# Editing a nanobody against a transglycosylase SLT domain protein

The target is a transglycosylase SLT domain-containing protein from Gammaproteobacteria.

Target sequence: MKKLLLTIALISTNASAFCFEEAGRVFDVNPKLLKAIAFTESSMNPSAFNDKNRNGTADYGLMQINSTWFERLEAKGISRDVVINDPCTNVFVGAWILAQNFETSGETWLSVGAYNAGYSNRTEKARQKYIGIVQTNLARLNE

Starting nanobody, numbered sequentially along the chain: DVQLQASGGGSVQAGGSLRLSCVASQNVESLIAVGWYRQVPGSQRERVALIVHDFPFYAGSVEGRFTISRDNAKNSIYLQMNNLKPEDSAVYYCRAVRSKPYWGQGTQVTVSS

Predicted structure:
């Protein structure tokens, strides 16, 4: 008689694996909002990659960090390889970008929408769609 | 608990420089983040510069003018502030993050026109 062995995937209790709580503390951003953005951007996939942007840029990781950030980040000692391959660093960079938006336009849904679509009037429809998806994901996390 | 002692504030004319220092009661390299905030009376504290792990992050208003650094041997963090402007006038606080944020006492920076 063969016993069925259930492989129980160990759920890591180490929230620092992706660092949402830590990044939220450091940059004064709600960690549930960071998680909602990661769900919206990458479906929480740390290896997510998008090379289909019209301007020839690419987006990387949990927070879909755009490749236009890499020169500025490298000038400050943050290598592109770390942003691409370390989920924790990816989340910290995303949290920093969002915190800059909050400094620019307040803790508002405009600032959240600007994470994806910027502030241009030409992107307002895309920005509003993005805001709606983030709000839906955030509501699920609050349940 | 992390105790923080900030110093180095003072008065300077616009275009001048100051260096702030903060001594931590714990090994600064073991902290998730260390950095500087500032506050003008009647406003919320605003982030100025942080070191997160080994990486510096700056507010847009100070980038290129301010440099944050860390000296692990002295358990200290520094803020070099160059090309100071009147809008940089504030009380500056050092901050460290471990399990939660810890704050130092403020040091006044005053930049006159």
């Amino acid at each position: 008689m063969k016993k069925l062995l259930l492989t129980i995937a160990l759920i890591s209790t180490n929230a620092s694996a992706f660092c949402f709580e830590e990044a939220g503390r450091v940059f004064d951003v709600n960690p549930k909002l960071l998680k909602a953005i990661a769900f919206t951007e990458s479906s929480m996939n740390p290896s997510a990659f998008n090379d289909k942007n019209r301007n020839g840029t690419a987006d990387y990781g949990l927070m879909q960090i755009n490749s236009t950030w890499f020169e500025r980040l490298e000038a400050k000692g943050i290598s592109r390889d770390v942003v691409i391959n370390d989920p924790c660093t990816n989340v910290f960079v995303g949290a920093w970008i969002l915190a800059q938006n909050f400094e620019t336009s307040g803790e508002t849904w405009l600032s959240v929408g600007a994470y994806n679509a910027g502030y241009s009037n030409r992107t307002e429809k895309a920005r509003q769609k993005y805001i709606g998806i983030v709000q839906t994901n955030l509501a699920r996390l609050n349940e | 608990d992390v105790q923080l002692q900030a110093s180095g504030g003072g008065s300077v004319q616009a275009g001048g420089s100051l260096r702030l220092s903060c001594v931590a009661s714990q090994n600064v390299e073991s902290l998730i983040a260390v950095g500087w905030y500032r506050q003008v009376p009647g406003s919320q504290r605003e982030r100025v510069a942080l070191i997160v792990h080994d990486f510096p992050f700056y507010a847009g208003s100070v980038e290129g003018r301010f440099t944050i650094s860390r000296d692990n041997a002295k358990n200290s963090i520094y803020l070099q502030m160059n090309n100071l402007k009147p809008e940089d006038s504030a009380v500056y606080y050092c901050r460290a993050v471990r399990s939660k944020p810890y704050w130092g006492q403020g040091t006044q920076v005053t930049v006159s026109s």

All structures and binding outcomes here are computer predictions, and none was measured.

## CDR2 and the hydrophobic patch

Round 1 tried Phe57→Tyr + Tyr58→Val + Arg95→Pro. The nanobody's Phe57 lay against target Phe27, Ile78 and Trp96, while Tyr58 had no lasting contact. Its Arg95, in CDR3, hydrogen-bonded to the backbone of target Arg25 and Val26 and formed a salt bridge with Asp28. The variant ranked far worse and had no reliable placement. Proline can make none of those bonds, a likely cause, though the edits were not tested separately.

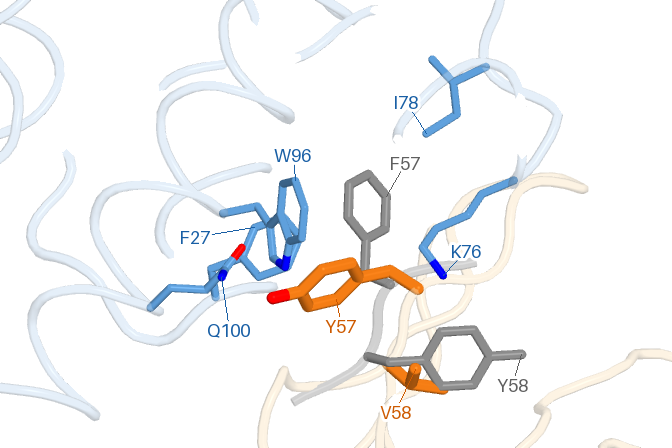
Phe57→Tyr and Tyr58→Val laid onto the earlier pose near target Phe27, Ile78 and Trp96, with old side chains gray, new ones orange and target residues blue. In every panel, a dashed line is a polar contact in that particular model; the discussion ignores those that don't recur across predictions.

Round 2 made Val52→Leu + Phe55→Gln + Phe57→Leu, again in the starting design. Val52 touched target Phe27 and Phe92, Phe55 rested on target Gly77 and Ile78, and Phe57 covered the patch between them. The modelled interaction became much weaker, leaving the pose uncertain. Removing both aromatic rings probably left too little hydrophobic contact.

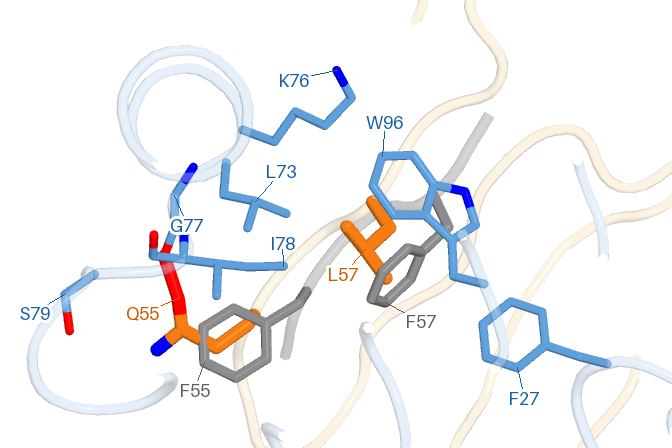
Phe57→Leu and Phe55→Gln near target Phe27, Gly77, Ile78 and Trp96.

Round 3 changed only the residue over target Gly77 and Ile78, with Phe55→Trp. It ranked far better and became the best design so far. Trp55 kept Ile78 and reached target Thr89. The nanobody's Pro56 gained a backbone hydrogen bond to target Lys76, and Phe57 also met that lysine, although framework Glu63 lost its salt bridge to it. The larger ring probably covered more surface and reseated the loop.

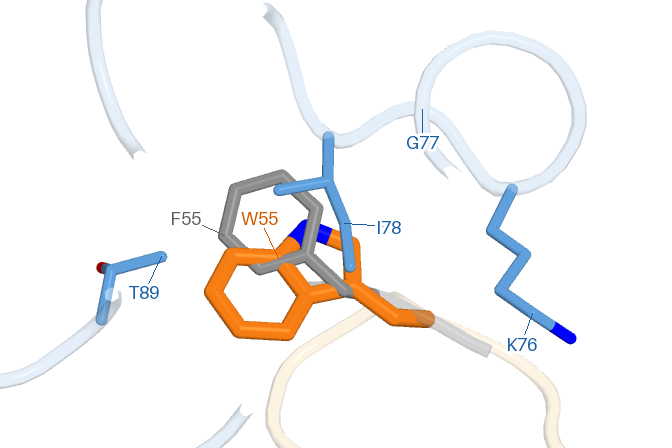
Phe55→Trp beside target Lys76, Gly77, Ile78 and Thr89.

Round 4 added Ile32→Val + Phe57→Pro + Ser99→Val. Ile32, in CDR1, touched target Glu22, Val26 and Phe92. Phe57 now contacted target Phe27, Lys76 and Trp96, and Ser99 made a backbone hydrogen bond with target Arg25. The ranking fell sharply. The nanobody adopted a different pose, with Val32 on target Ile78 and Val82, Val99 on target Asp81, and Pro57 holding nothing consistently. Losing the ring at 57 may have helped dislodge it.

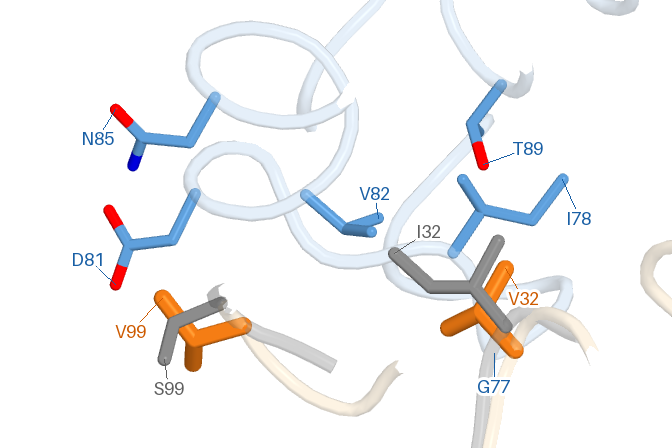
Ile32→Val and Ser99→Val near target Ile78, Asp81 and Val82, with the old binder laid onto the new pose.

## CDR3 and the surface around target Arg25

Round 5 combined Val52→Met + Ala59→Arg + Ser99→Asp. Val52 sat against target Val26, Phe27 and Phe92, Ala59 grazed target Glu103, and Ser99 had its backbone bond to Arg25. The modelled interaction grew stronger, and all three edits were carried forward. Met52 touched Val26 and Phe92, Arg59 lay against Glu103, and Asp99 kept the backbone bond. Both new charges were near opposite charges on the target, which may have helped, but no single edit could be credited.

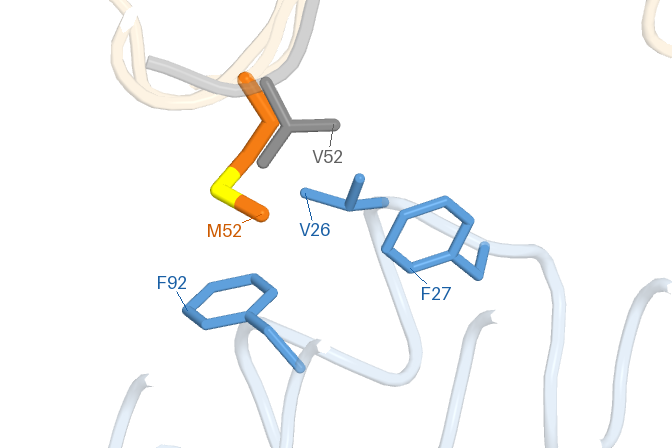
Val52→Met among target Val26, Phe27 and Phe92.

Round 6 tested Asp99→Asn alone, at that same backbone link to target Arg25. The design ranked worse, so Asp99 stayed. Asn99 preserved the hydrogen bond, and the contacts therefore did not explain the drop. Since the two side chains are similar in shape, the negative charge probably mattered, perhaps by attracting Arg25 at a distance.

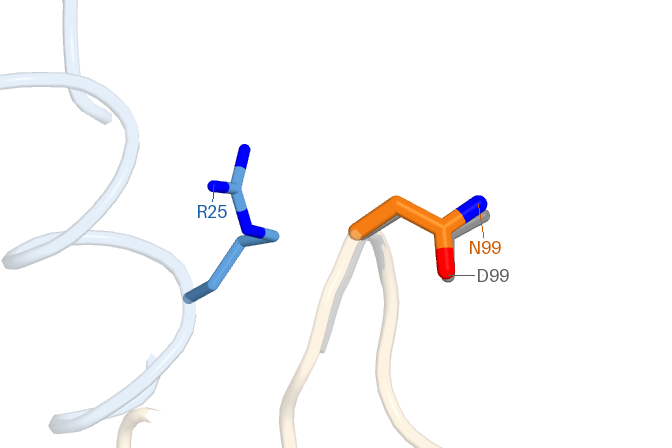
Asp99→Asn next to target Arg25.

Round 7 brought Arg59→His + Arg95→Ser + Asp99→Tyr. Arg59 touched target Glu103, Arg95 held target Arg25, Val26 and Asp28, and Asp99 was linked to Arg25. Predicted binding was much weaker, and no dependable pose emerged. As in round 1, Arg95 had been replaced by a residue unable to reproduce its bonds, although two other charges disappeared with it.

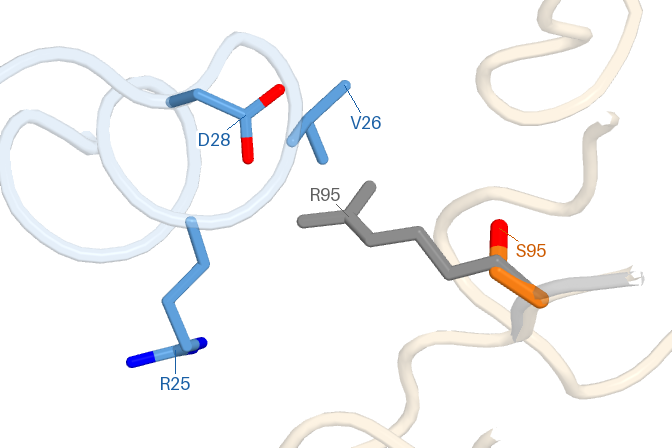
Arg95→Ser laid onto the earlier pose near target Arg25, Val26 and Asp28.

## The contacts around target Val26 and Phe27

In round 8 the edits were Leu50→Ser + Arg98→Tyr + Asp99→Gln. Leu50 rested on target Val26 and Phe27, Arg98 only brushed target Arg25, and Asp99 bonded to it through the backbone. This variant ranked far below the best design so far and could not be placed with confidence. A small, polar serine would cover those hydrophobic residues poorly, and losing Asp99 may have added to the cost.

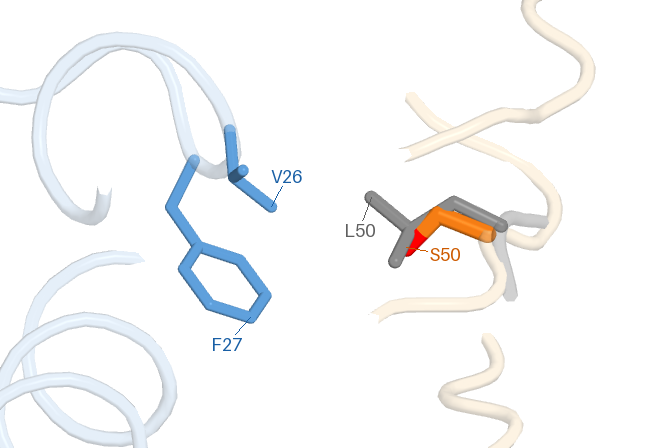
Leu50→Ser beside target Val26 and Phe27.

Round 9 introduced Ala33→Trp + Leu50→Tyr + Val97→Tyr. All three original residues touched target Val26, with Leu50 also on Phe27 and Val97 also on Arg25. The modelled interaction weakened greatly, and the pose became unreliable. Three large rings around one valine probably overcrowded the site.

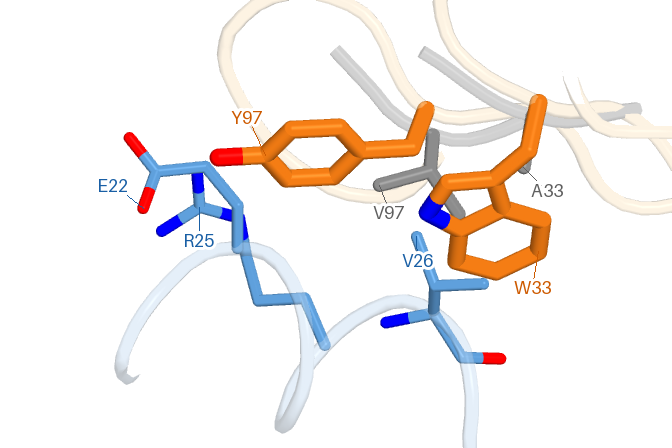
Ala33→Trp and Val97→Tyr laid onto the earlier pose near target Glu22, Arg25 and Val26.

## CDR2 and the target's Lys76–Ile78 stretch

Round 10 applied Met52→Ala + Trp55→Val + Asp99→Gln. Met52 touched target Val26 and Phe92, and Asp99 was linked to Arg25. Trp55 by now hydrogen-bonded to the backbone of target Gly77 while covering Gly77, Ile78 and Thr89. The result ranked far worse. Ala52 kept only Phe92, Val55 touched Lys76 and Ile78, and Gln99 retained the backbone bond. The nanobody's Pro56 and Phe57 let go of Lys76, and its Ile32 left Val26. Arg59 gained a salt bridge with target Glu103, which apparently could not offset the lost packing and charge.

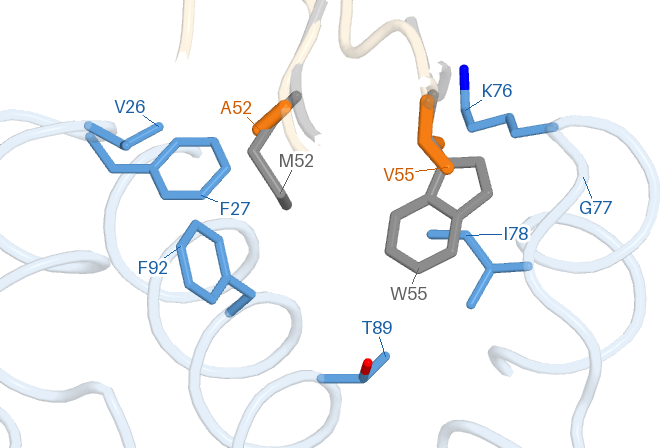
Trp55→Val and Met52→Ala near target Val26, Lys76, Ile78, Thr89 and Phe92.

Round 11 consisted of Trp55→Ser + Pro56→Glu + Val97→Asn. Trp55 spanned target Gly77, Ile78 and Thr89, Pro56 had its backbone bond to target Lys76, and Val97 touched target Arg25 and Val26. Again the modelled interaction was far weaker. Ser55 touched Lys76 and bonded to its backbone, while Glu56 kept the existing bond without forming a salt bridge. Asn97 touched only Val26, and the nanobody's Phe57 lost target Ile78. Polar contacts seemed a poor substitute for the tryptophan's broad surface.

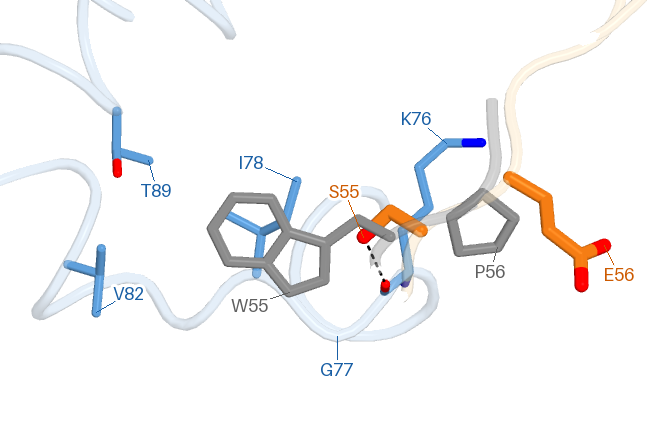
Trp55→Ser and Pro56→Glu near target Lys76, Gly77, Ile78 and Thr89.

Round 12 tried Ala33→Leu + Pro56→Leu + Arg59→Thr, at residues contacting target Val26, Lys76 and Glu103, respectively. It ranked much worse, with no trustworthy pose. Position 33 had been enlarged, as in round 9, so space there may be tight. Losing the proline could also have loosened CDR2.

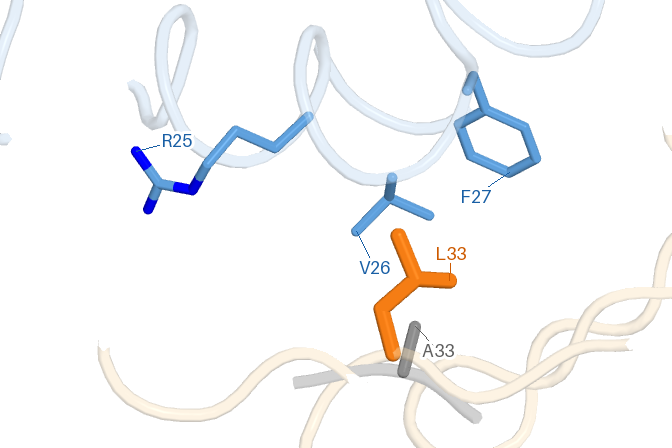
Ala33→Leu laid onto the earlier pose near target Arg25, Val26 and Phe27.

## The rim of the hydrophobic patch

Round 13 made Leu50→Thr + Pro56→Ala + Val97→Pro. Leu50 covered target Val26 and Phe27, Pro56 was bonded to target Lys76, and Val97 lay on target Arg25 and Val26. Predicted binding fell steeply, and the placement was uncertain. Threonine offers less hydrophobic surface, and moving a proline from one loop to another may have reshaped both.

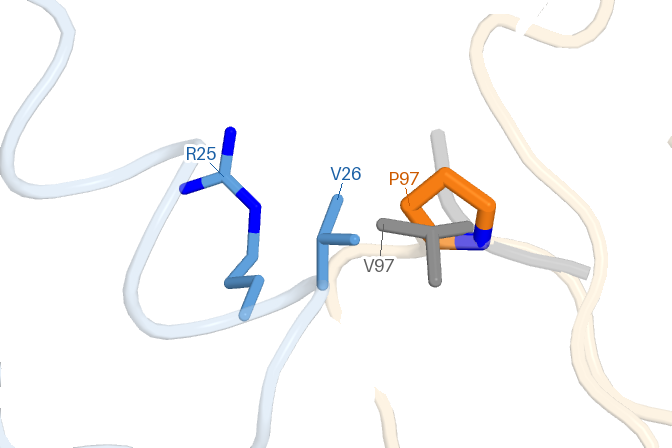
Val97→Pro laid onto the earlier pose beside target Arg25 and Val26.

Round 14 edited the same positions, with the same prior contacts, through Leu50→Met + Pro56→Met + Val97→Ala. This design also ranked far worse and lacked a convincing pose. All the replacements were nonpolar, which suggested that shape or rigidity mattered at one or more of these positions.

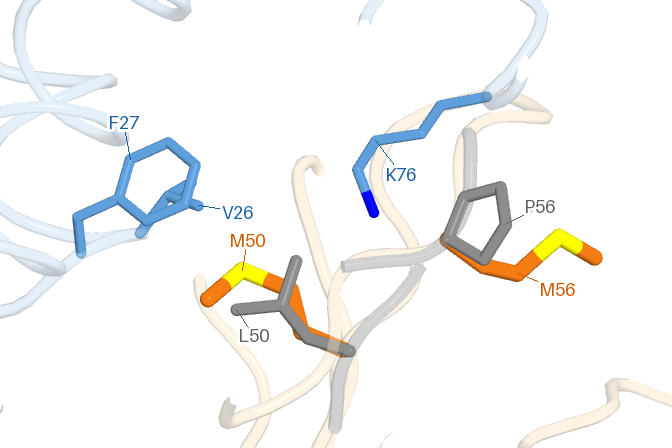
Leu50→Met and Pro56→Met near target Val26, Phe27 and Lys76.

Round 15 was the single edit Ile32→Leu, at a residue then touching target Glu22 and Val26. The ranking was essentially unchanged, and Ile32 was retained. Leu32 reached the same residues, so this position appeared to accept either shape.

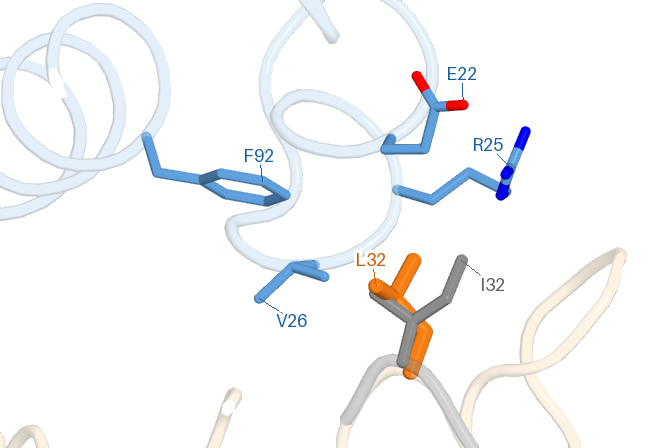
Ile32→Leu near target Glu22, Arg25, Val26 and Phe92.

Round 16 combined Met52→Leu + Arg98→Lys + Pro101→Lys. Met52 touched target Val26 and Phe92, Arg98 skimmed target Arg25, and Pro101 had no persistent contact. The modelled interaction strengthened, and the edits were kept. Leu52 lay against target Phe27 and Phe92, and Lys98 made a backbone hydrogen bond with Arg25. Lys101 touched Arg25 and formed a salt bridge with target Asp28, while the nanobody's Ile32 lost Val26. The salt bridge may have contributed, but it was not tested alone. Leu52 had also appeared in round 2, suggesting that the aromatic losses drove that decline.

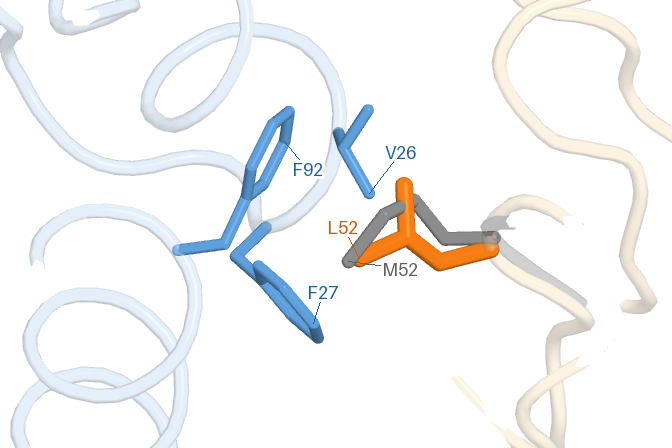
Met52→Leu among target Val26, Phe27 and Phe92.

## The whole interface

The round 16 design was the best overall and ranked far better than the start, with a confidently predicted interface. It carried Val52→Leu + Phe55→Trp + Ala59→Arg + Arg98→Lys + Ser99→Asp + Pro101→Lys.

Final nanobody: DVQLQASGGGSVQAGGSLRLSCVASQNVESLIAVGWYRQVPGSQRERVALILHDWPFYRGSVEGRFTISRDNAKNSIYLQMNNLKPEDSAVYYCRAVKDKKYWGQGTQVTVSS

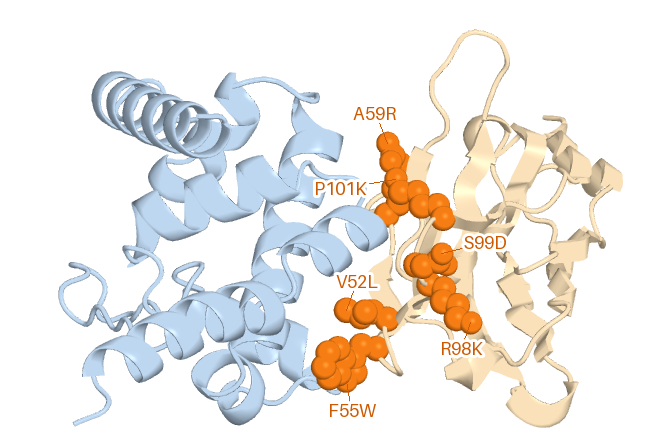
The final complex, with the target pale blue, the binder pale orange and side chains that differ from the start as orange spheres.

The predictions favor aromatic cover from CDR2: Trp55 over target Gly77, Ile78 and Thr89, and Phe57 over target Phe27, Lys76, Ile78 and Trp96, with Pro56 between them. Around target Val26, Phe27 and Phe92, they favor compact nonpolar binder residues, namely Ala33, Leu50, Leu52 and Val97, with either isoleucine or leucine at 32.

On the polar side, the best model surrounded target Asp28 with the binder's Arg47, Arg95, Lys101 and Tyr37, although Arg47 and Tyr37 were never varied. It also placed Asp99 near target Arg25 and Arg59 against target Glu103.

Only the preferences for tryptophan over phenylalanine at 55 and aspartate over asparagine at 99 were isolated by single edits, so the others are less certain. With that caution, the predictions argue against shrinking the CDR2 aromatics, crowding target Val26, replacing Leu50 or Pro56, and removing the charge at 95 or 99.